# Mutations in a nanobody against a Knr4/Smi1-like protein

The target is a Knr4/Smi1-like domain-containing protein from the Terrabacteria group.

Target sequence: MSPLHNIVTGNPPASEHDILLIEQTMAIHLPQEYKNVLKEANGFALTNGVLIYGTEEIMERNETWEVSEYAKGYVAIGDDGGGMVFLMALEKEACQVFVVDVGDMNPQHAILVSSQLNRWLQEG

Starting nanobody, numbered sequentially rather than by an antibody scheme: QLQLVESGGGLVQAGGSLRLSCTASGSTGAMGWFRQGPGKEREFVAYINSRGGNTYYADSVKGRFTISRDNAKNTLYLQMNSLKSEDTAVYYCAARGLGGYKFRVWGKGTRVTVSS

The two are predicted to dock like this:
Amino acid sequence: MSPLHNIVTGNPPASEHDILLIEQTMAIHLPQEYKNVLKEANGFALTNGVLIYGTEEIMERNETWEVSEYAKGYVAIGDDGGGMVFLMALEKEACQVFVVDVGDMNPQHAILVSSQLNRWLQEG
Amino acid sequence: QLQLVESGGGLVQAGGSLRLSCTASGSTGAMGWFRQGPGKEREFVAYINSRGGNTYYADSVKGRFTISRDNAKNTLYLQMNSLKSEDTAVYYCAARGLGGYKFRVWGKGTRVTVSS
């Protein structure tokens, strides 16, 4: 399992190989917009305390949340350290970011946080 | 019908430790601990997946609290160390049913009071 990483700073960019490997290992295709973010920084924290997962965390975090069981068709890309989990649909062109509470992982109850991942990360 | 019963709460001095237990009447999916302090909304404390291999903690308790489970005994634990007055709350155990998305089953809670 992963040791603590530097949650308050951004990591160096992920390589294409890192991303392909994690997609293969998780047996999923990540949204292209999220992959573009990883190529800029492979995991990082926002100033509001939200952690965006990199390739070294995303599999373990999705296993923790059991996303394939409780939020099928989605992938968790981050959390707020307080029980809120951020999801994107497992679609190549998905760009919306939703949030669920760990106590209710149903995507139909998710709240839209942003219509565009990259915009959310710049603004917030 | 699945039921959860917490135990182990009490009065403890700041800096002290307490261990909470939660016994389920049957098998569960993922489980968690939540707490509600005086005049506050209920907040997340710790989460453990159904098999017990993966955990997640609220930032406020990380490094001080440890969640674990013993699925053979249908029991969830919360080891609380280095307790602070801010940890004073009623602590609730919660569980998903098998195949369910939601923490539908909640215990009645156990009170923890941390005195300075």
């Amino acid at each position: 399992m992963s040791p603590l990483h530097n949650i308050v700073t951004g990591n160096p960019p992920a390589s294409e190989h890192d991303i392909l490997l994690i997609e293969q290992t998780m047996a999923i295709h990540l949204p292209q917009e999220y992959k573009n973010v990883l190529k800029e920084a492979n995991g990082f924290a926002l100033t509001n305390g939200v952690l965006i997962y990199g390739t070294e965390e995303i599999m373990e975090r999705n296993e923790t949340w059991e996303v394939s069981e409780y939020a099928k068709g989605y992938v968790a890309i981050g959390d707020d350290g307080g029980g809120m989990v951020f999801l994107m649909a497992l679609e190549k062109e998905a760009c919306q970011v939703f949030v669920v509470d760990v106590g209710d992982m149903n995507p139909q109850h998710a709240i839209l946080v942003s219509s565009q991942l990259n915009r959310w990360l710049q603004e917030g | 019908q699945l039921q959860l019963v917490e135990s182990g709460g009490g009065l403890v001095q700041a800096g002290g430790s307490l261990r909470l237990s939660c016994t389920a009447s049957g098998s569960t999916g993922a489980m968690g601990w939540f707490r509600q302090g005086p005049g506050k909304e209920r907040e997340f404390v710790a989460y453990i997946n159904s098999r017990g291999g993966n955990t997640y903690y609220a930032d406020s308790v990380k490094g001080r609290f440890t969640i674990s489970r013993d699925n053979a005994k249908n029991t969830l634990y919360l080891q609380m160390n280095s307790l602070k007055s801010e940890d004073t709350a009623v602590y609730y155990c919660a569980a998903r049913g098998l195949g369910g998305y939601k923490f539908r089953v909640w215990g009645k809670g156990t009170r923890v009071t941390v005195s300075s």

Every structure here, and every gain, loss or tie, is computed rather than measured.

Trial 1. K102H/F103R, in the binder's CDR3, is predicted to bind worse than the starting design, our first reference. Originally K102 lies against target D104, while F103 rests on target G103 and makes a backbone-to-backbone hydrogen bond with it. The variant has no reliable placement on the target. Losing a positive charge beside an aspartate could matter, as could exchanging an aromatic ring for arginine, but the effects cannot be separated.

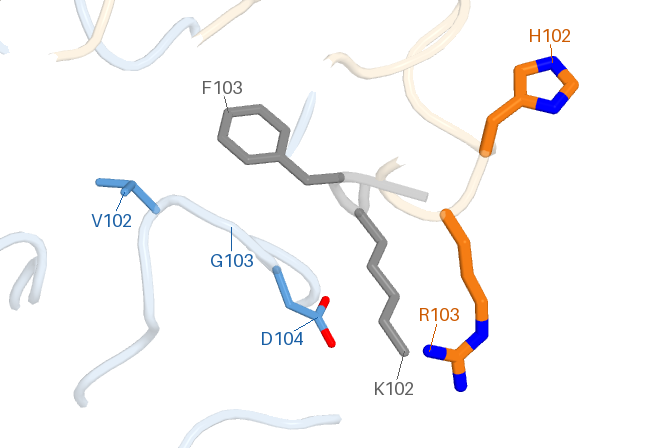
K102H/F103R laid onto the earlier design's pose near target V102, G103 and D104, with old side chains gray, new ones orange and target residues blue. These views use one predicted model apiece and draw its polar contacts as dashes; only those that persist from model to model count as bonds in the text.

Trial 2. L98P, also in CDR3, is predicted to be tolerated, leaving the design about level with the reference. Neither leucine nor proline keeps up a contact with the target, and the loop apparently accepts proline's more restricted backbone. The reference stays as it is.

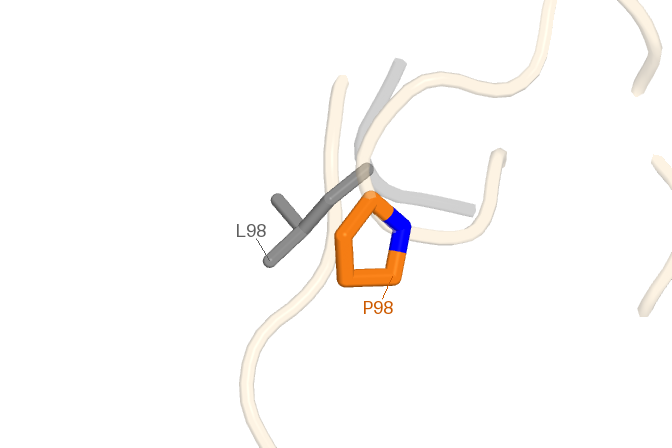
L98P, with no target residue near enough to draw.

Trial 3. Y47S/N54I comes out far behind in the prediction. Binder Y47, at the start of CDR2, lies against target T64, W65 and V102, while binder N54 hydrogen-bonds to target E60 and touches E63 and T64. The variant finds no convincing pose. Serine removes a broad packing surface and isoleucine's side chain cannot hydrogen-bond, so either could be responsible.

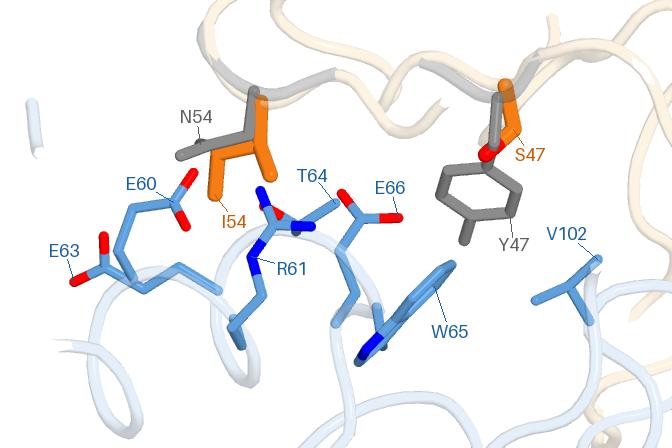
Y47S/N54I laid onto the earlier design's pose, with target E60, E63, T64, W65 and V102.

Trial 4. Y56D, at the far end of CDR2, roughly ties with the reference by the score and is not kept. The tyrosine contacts target W65, D79 and G81, hydrogen-bonding to D79 and the backbone of G81 and G82. Aspartate still touches W65 and forms a salt bridge with target R61, but brings its negative charge close to D79. The salt bridge plausibly offsets that repulsion and the lost bonds.

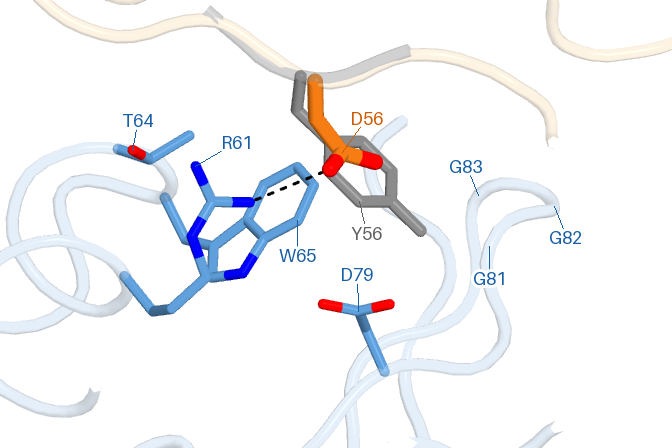
Y56D among target R61, W65, D79, G81 and G82.

Trial 5. Y47H leaves predicted binding about the same, so the reference stands. The smaller ring holds on to target W65 and V102 but no longer reaches T64. Elsewhere, binder F103 gains contact with target V102, and binder Y56 loses its hydrogen bond to the target's G82 backbone. A polar aromatic ring seems able to do most of this tyrosine's work.

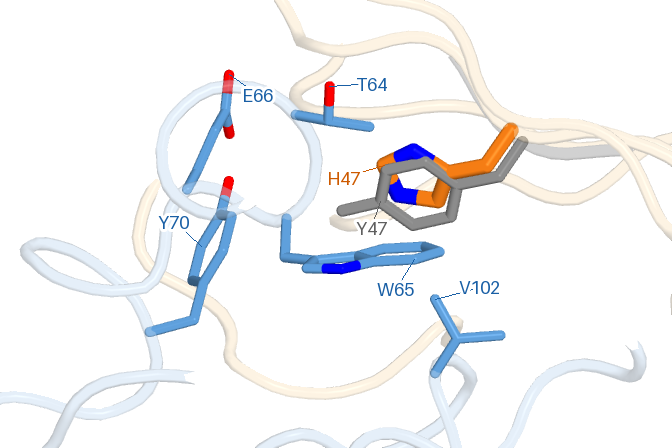
Y47H beside target T64, W65 and V102.

Trial 6. Y101H, in CDR3, is predicted to bind better and becomes the reference. Histidine preserves the packing against target Y70 and N106 and the main-chain hydrogen bond with target M105, and adds a hydrogen bond to the backbone of Y70. The shorter ring probably puts a nitrogen where tyrosine has no polar atom to offer. Binder N54 loses contact with target E63, evidently at an affordable cost.

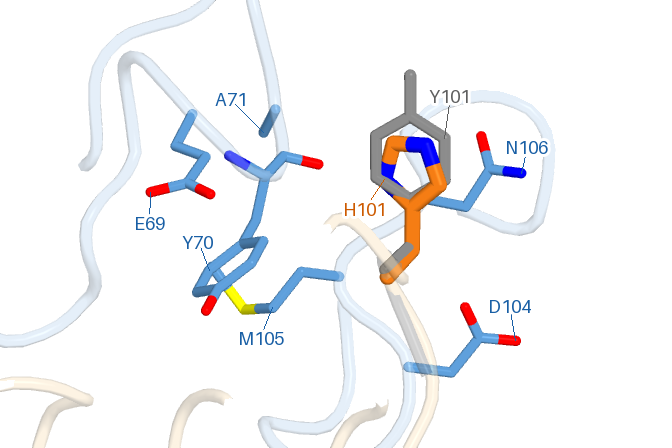
Y101H with target Y70, M105 and N106.

Trial 7. Y47W is far inferior by the score. Where tyrosine fits against target T64, W65 and V102, tryptophan yields no dependable model of the complex. Since histidine is tolerated and this ring is not, aromatic character alone seems insufficient. The indole may be too bulky, or may present its polar group in an unsuitable place.

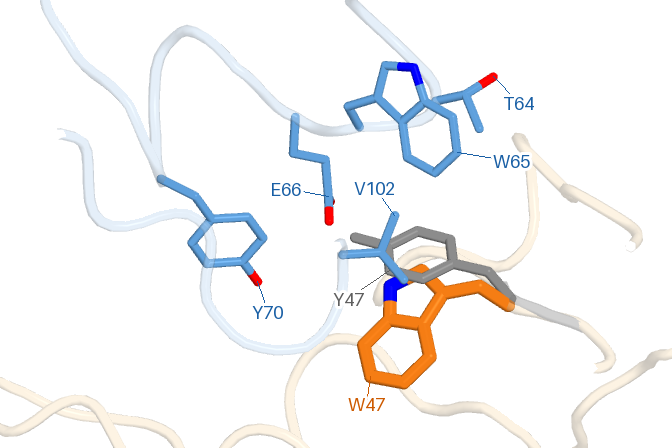
Y47W laid onto the earlier design's pose, beside target T64, W65 and V102.

Trial 8. N49G, in CDR2, is predicted to be severely damaging. In the reference the asparagine rests against target E66; with glycine, the binder cannot be placed with confidence. Glycine removes the side chain and frees the backbone, so the cost may reflect a looser loop as well as the missing contact.

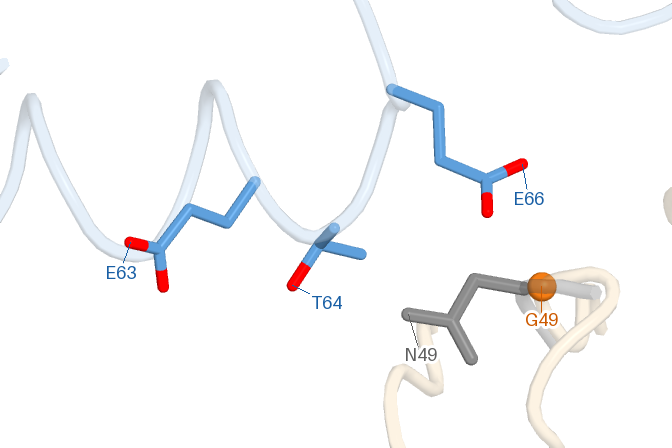
N49G near target E63, T64 and E66.

Trial 9. With Y47F, the design is predicted to bind far worse. Only the hydroxyl is removed from the ring that meets target T64, W65 and V102, yet no trustworthy pose remains. The contacts do not explain this, as Y47 shows no hydrogen bond to the target. Together with the histidine result, it suggests that a suitably placed polar group matters here.

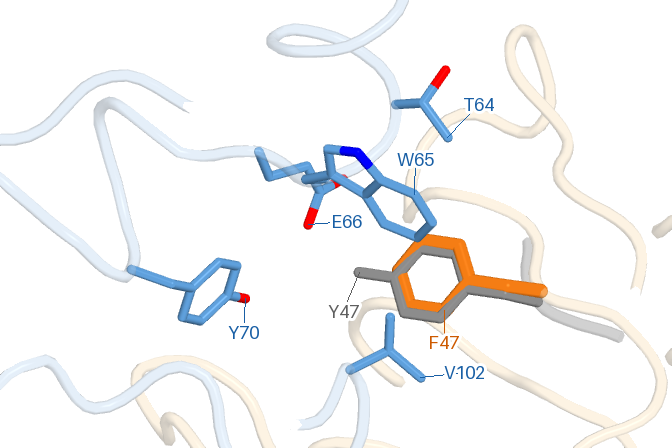
Y47F next to target T64, W65 and V102.

Trial 10. S50T/L98P comes out ahead in the prediction, and both mutations enter the reference. In CDR2, T50 keeps serine's backbone and side-chain hydrogen bonds to target E66 and adds a bond to target Y70. The backbone of binder A30 now also bonds to Y70, while binder N49 bonds to the target's E63 backbone and touches T64. P98 still has no lasting target contact and was neutral alone, so threonine is the likelier contributor, perhaps because its branched side chain steadies the hydroxyl. It is not tested alone, however.

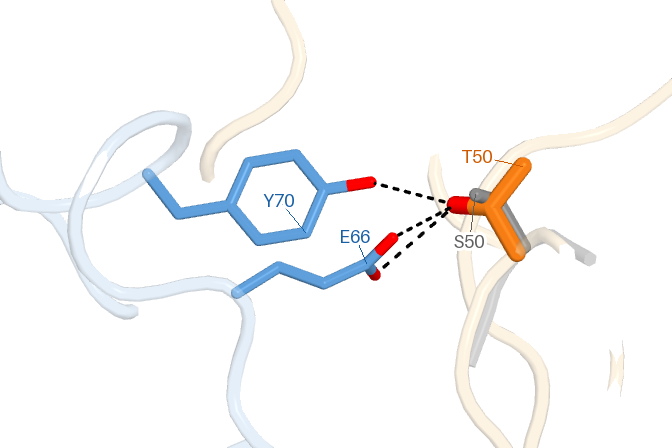
S50T with target E66 and Y70.

Trial 11. A30P, in CDR1, falls far behind the reference in the prediction. Proline touches target Y70, but alanine's backbone hydrogen bond to that residue is gone, consistent with proline having no amide hydrogen. The bonds from binder T50 to target Y70 and from binder N49 to the target's E63 backbone also disappear, suggesting that the disturbance spreads into CDR2.

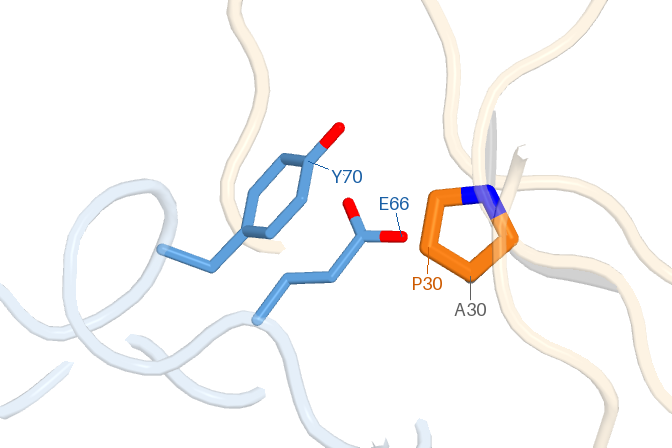
A30P beside target E66 and Y70.

Trial 12. R96K, in CDR3, is inferior by the score. Lysine keeps the positive charge and, like arginine, lies against target Y70 and hydrogen-bonds to the backbone of target V102. The contacts therefore do not account for the loss, though arginine's flat guanidinium group may suit this site better than a compact amine.

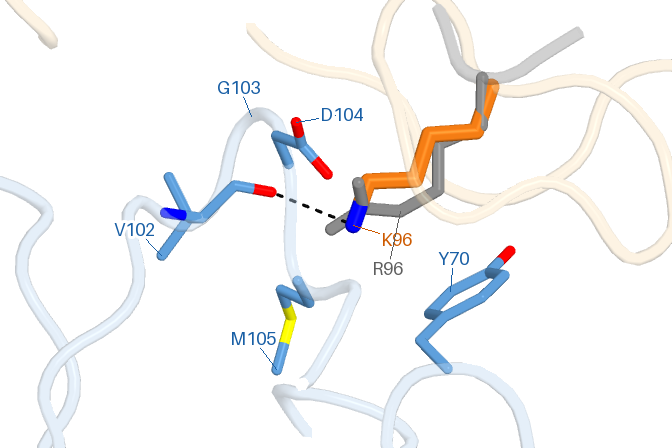
R96K with target Y70, V102 and M105.

Trial 13. For T50R, predicted binding is much worse. The backbone hydrogen bond to target E66 survives, but threonine's side-chain bonds to E66 and Y70 do not. Binder N49 loses its hold on target E63 and T64, and a new bond from binder N54 to T64 fails to compensate. Arginine makes no salt bridge with the nearby glutamate, and the site appears to prefer a short hydroxyl side chain to a long cation.

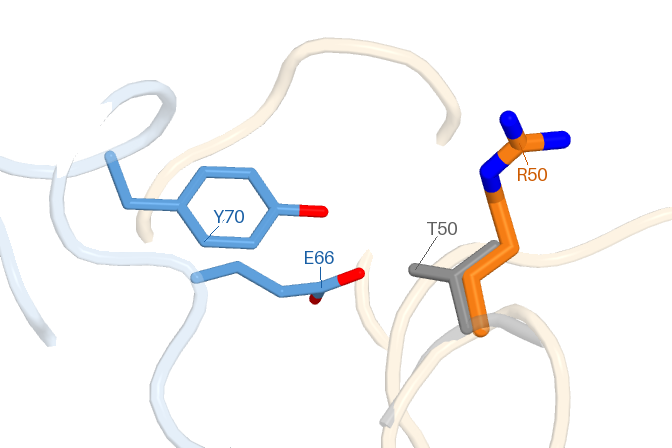
T50R near target E66 and Y70.

Trial 14. N49Y/K102Q is predicted to be highly damaging. In the reference, N49 bonds to the target's E63 backbone and nestles against T64 and E66, while K102 meets target D104. The variant gives no credible binding geometry. Tyrosine may crowd the CDR2 site, and glutamine gives up a charge beside an aspartate, but neither can be blamed individually.

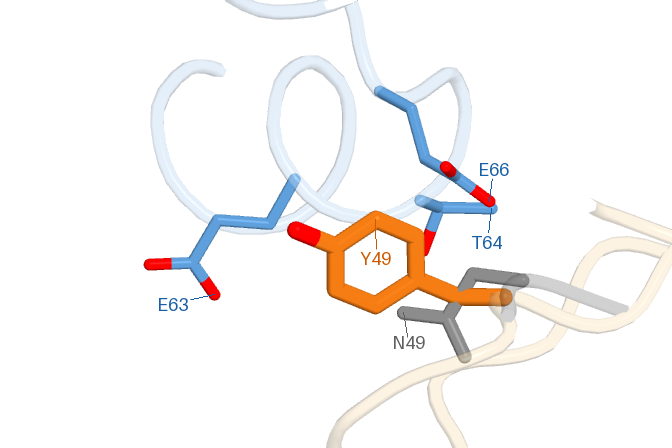
N49Y among target E63, T64 and E66.

Trial 15. A30L proves much inferior by the score. Alanine hydrogen-bonds to target Y70 through its backbone, which leucine could in principle also do, yet the variant has no well-defined pose. Taken with the proline result, this suggests there is little room here for more than a methyl group.

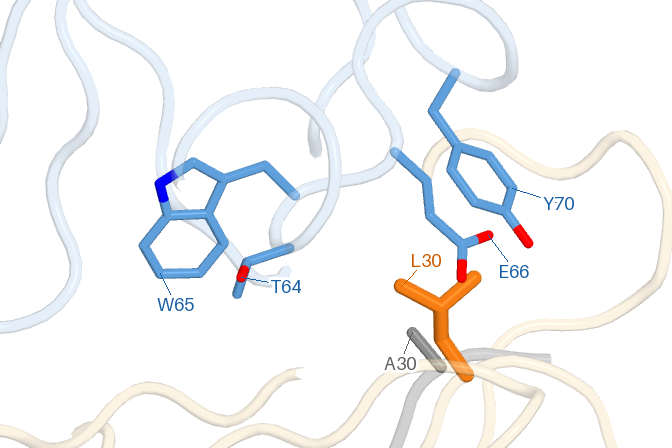
A30L with target T64, W65, E66 and Y70.

Trial 16. T50S/H101T is predicted to bind worse. S50 remains bonded to target E66, and T101 retains the packing against target Y70 and N106 and the backbone bond with M105. Both positions, however, lose their hydrogen bonds to Y70, as does binder A30, and binder N49 lets go of target E63 and T64. The contacts gained in trial 10 thus vanish with P98 still present, which supports a role for T50, although either mutation could contribute to the decline.

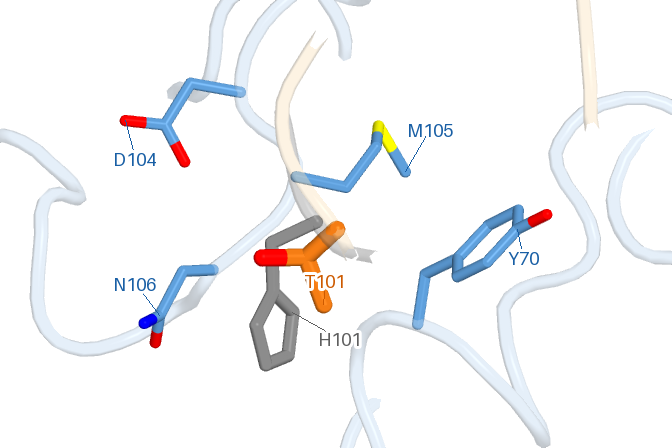
H101T beside target Y70, D104, M105 and N106.

Trial 17. G100D, in CDR3, is predicted to be advantageous and is carried into the reference. Glycine and aspartate both merely graze target Y70, so direct contacts offer no explanation. Replacing a flexible glycine may help settle the loop next to binder H101, but that is conjecture.

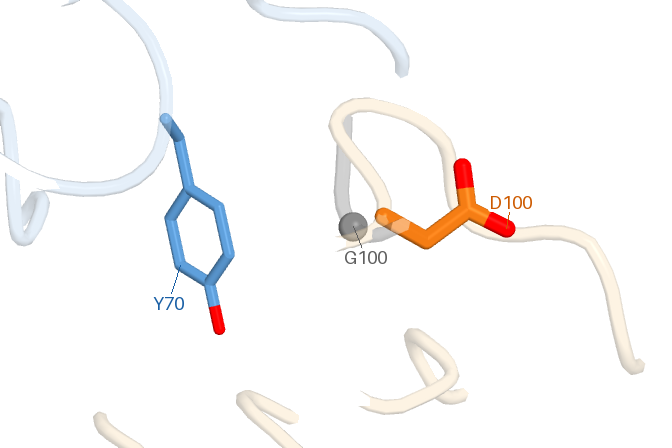
G100D near target Y70.

The best design overall carries S50T/L98P/G100D/Y101H: QLQLVESGGGLVQAGGSLRLSCTASGSTGAMGWFRQGPGKEREFVAYINTRGGNTYYADSVKGRFTISRDNAKNTLYLQMNSLKSEDTAVYYCAARGPGDHKFRVWGKGTRVTVSS

It is predicted to bind far better than the starting nanobody, with moderate confidence in the modelled interface.

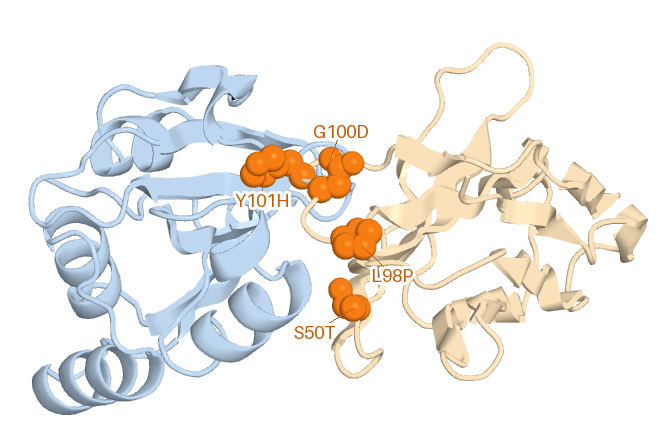
The final complex, with the target pale blue, the binder pale orange and the side chains that differ from the start as orange spheres.

The predictions favor a binder that offers well-placed hydrogen bonds around target E66 and Y70. On the binder, that means threonine at 50, whose hydroxyl reaches both, and histidine at 101, which bonds to the Y70 backbone while its own main chain pairs with target M105. Arginine is preferred to lysine at 96. Alanine at 30 and asparagine at 49 are worth keeping, although the hydrogen bonds they gain in trial 10 are not evident in the final model. Aspartate is favored over glycine at 100 for unclear reasons, and proline is acceptable at 98.

Against target W65 and V102, the predictions favor a modestly sized polar ring at binder position 47, either tyrosine or histidine. Position 56 is more accommodating, taking tyrosine bonded to target D79 or aspartate paired with target R61. The rest of the modelled interface comes from binder F44 against target G82, G83 and V102, binder N54 bonded to target E60, and binder K102 beside target D104, along with backbone bonds from binder T55, D59 and F103 to target R61, G81 and G103, respectively. None of these is tested alone.

The substitutions to avoid, by these predictions, are proline or leucine at 30, phenylalanine or tryptophan at 47, glycine at 49 and arginine at 50. This surface appears to reward small refinements of polar fit over added bulk.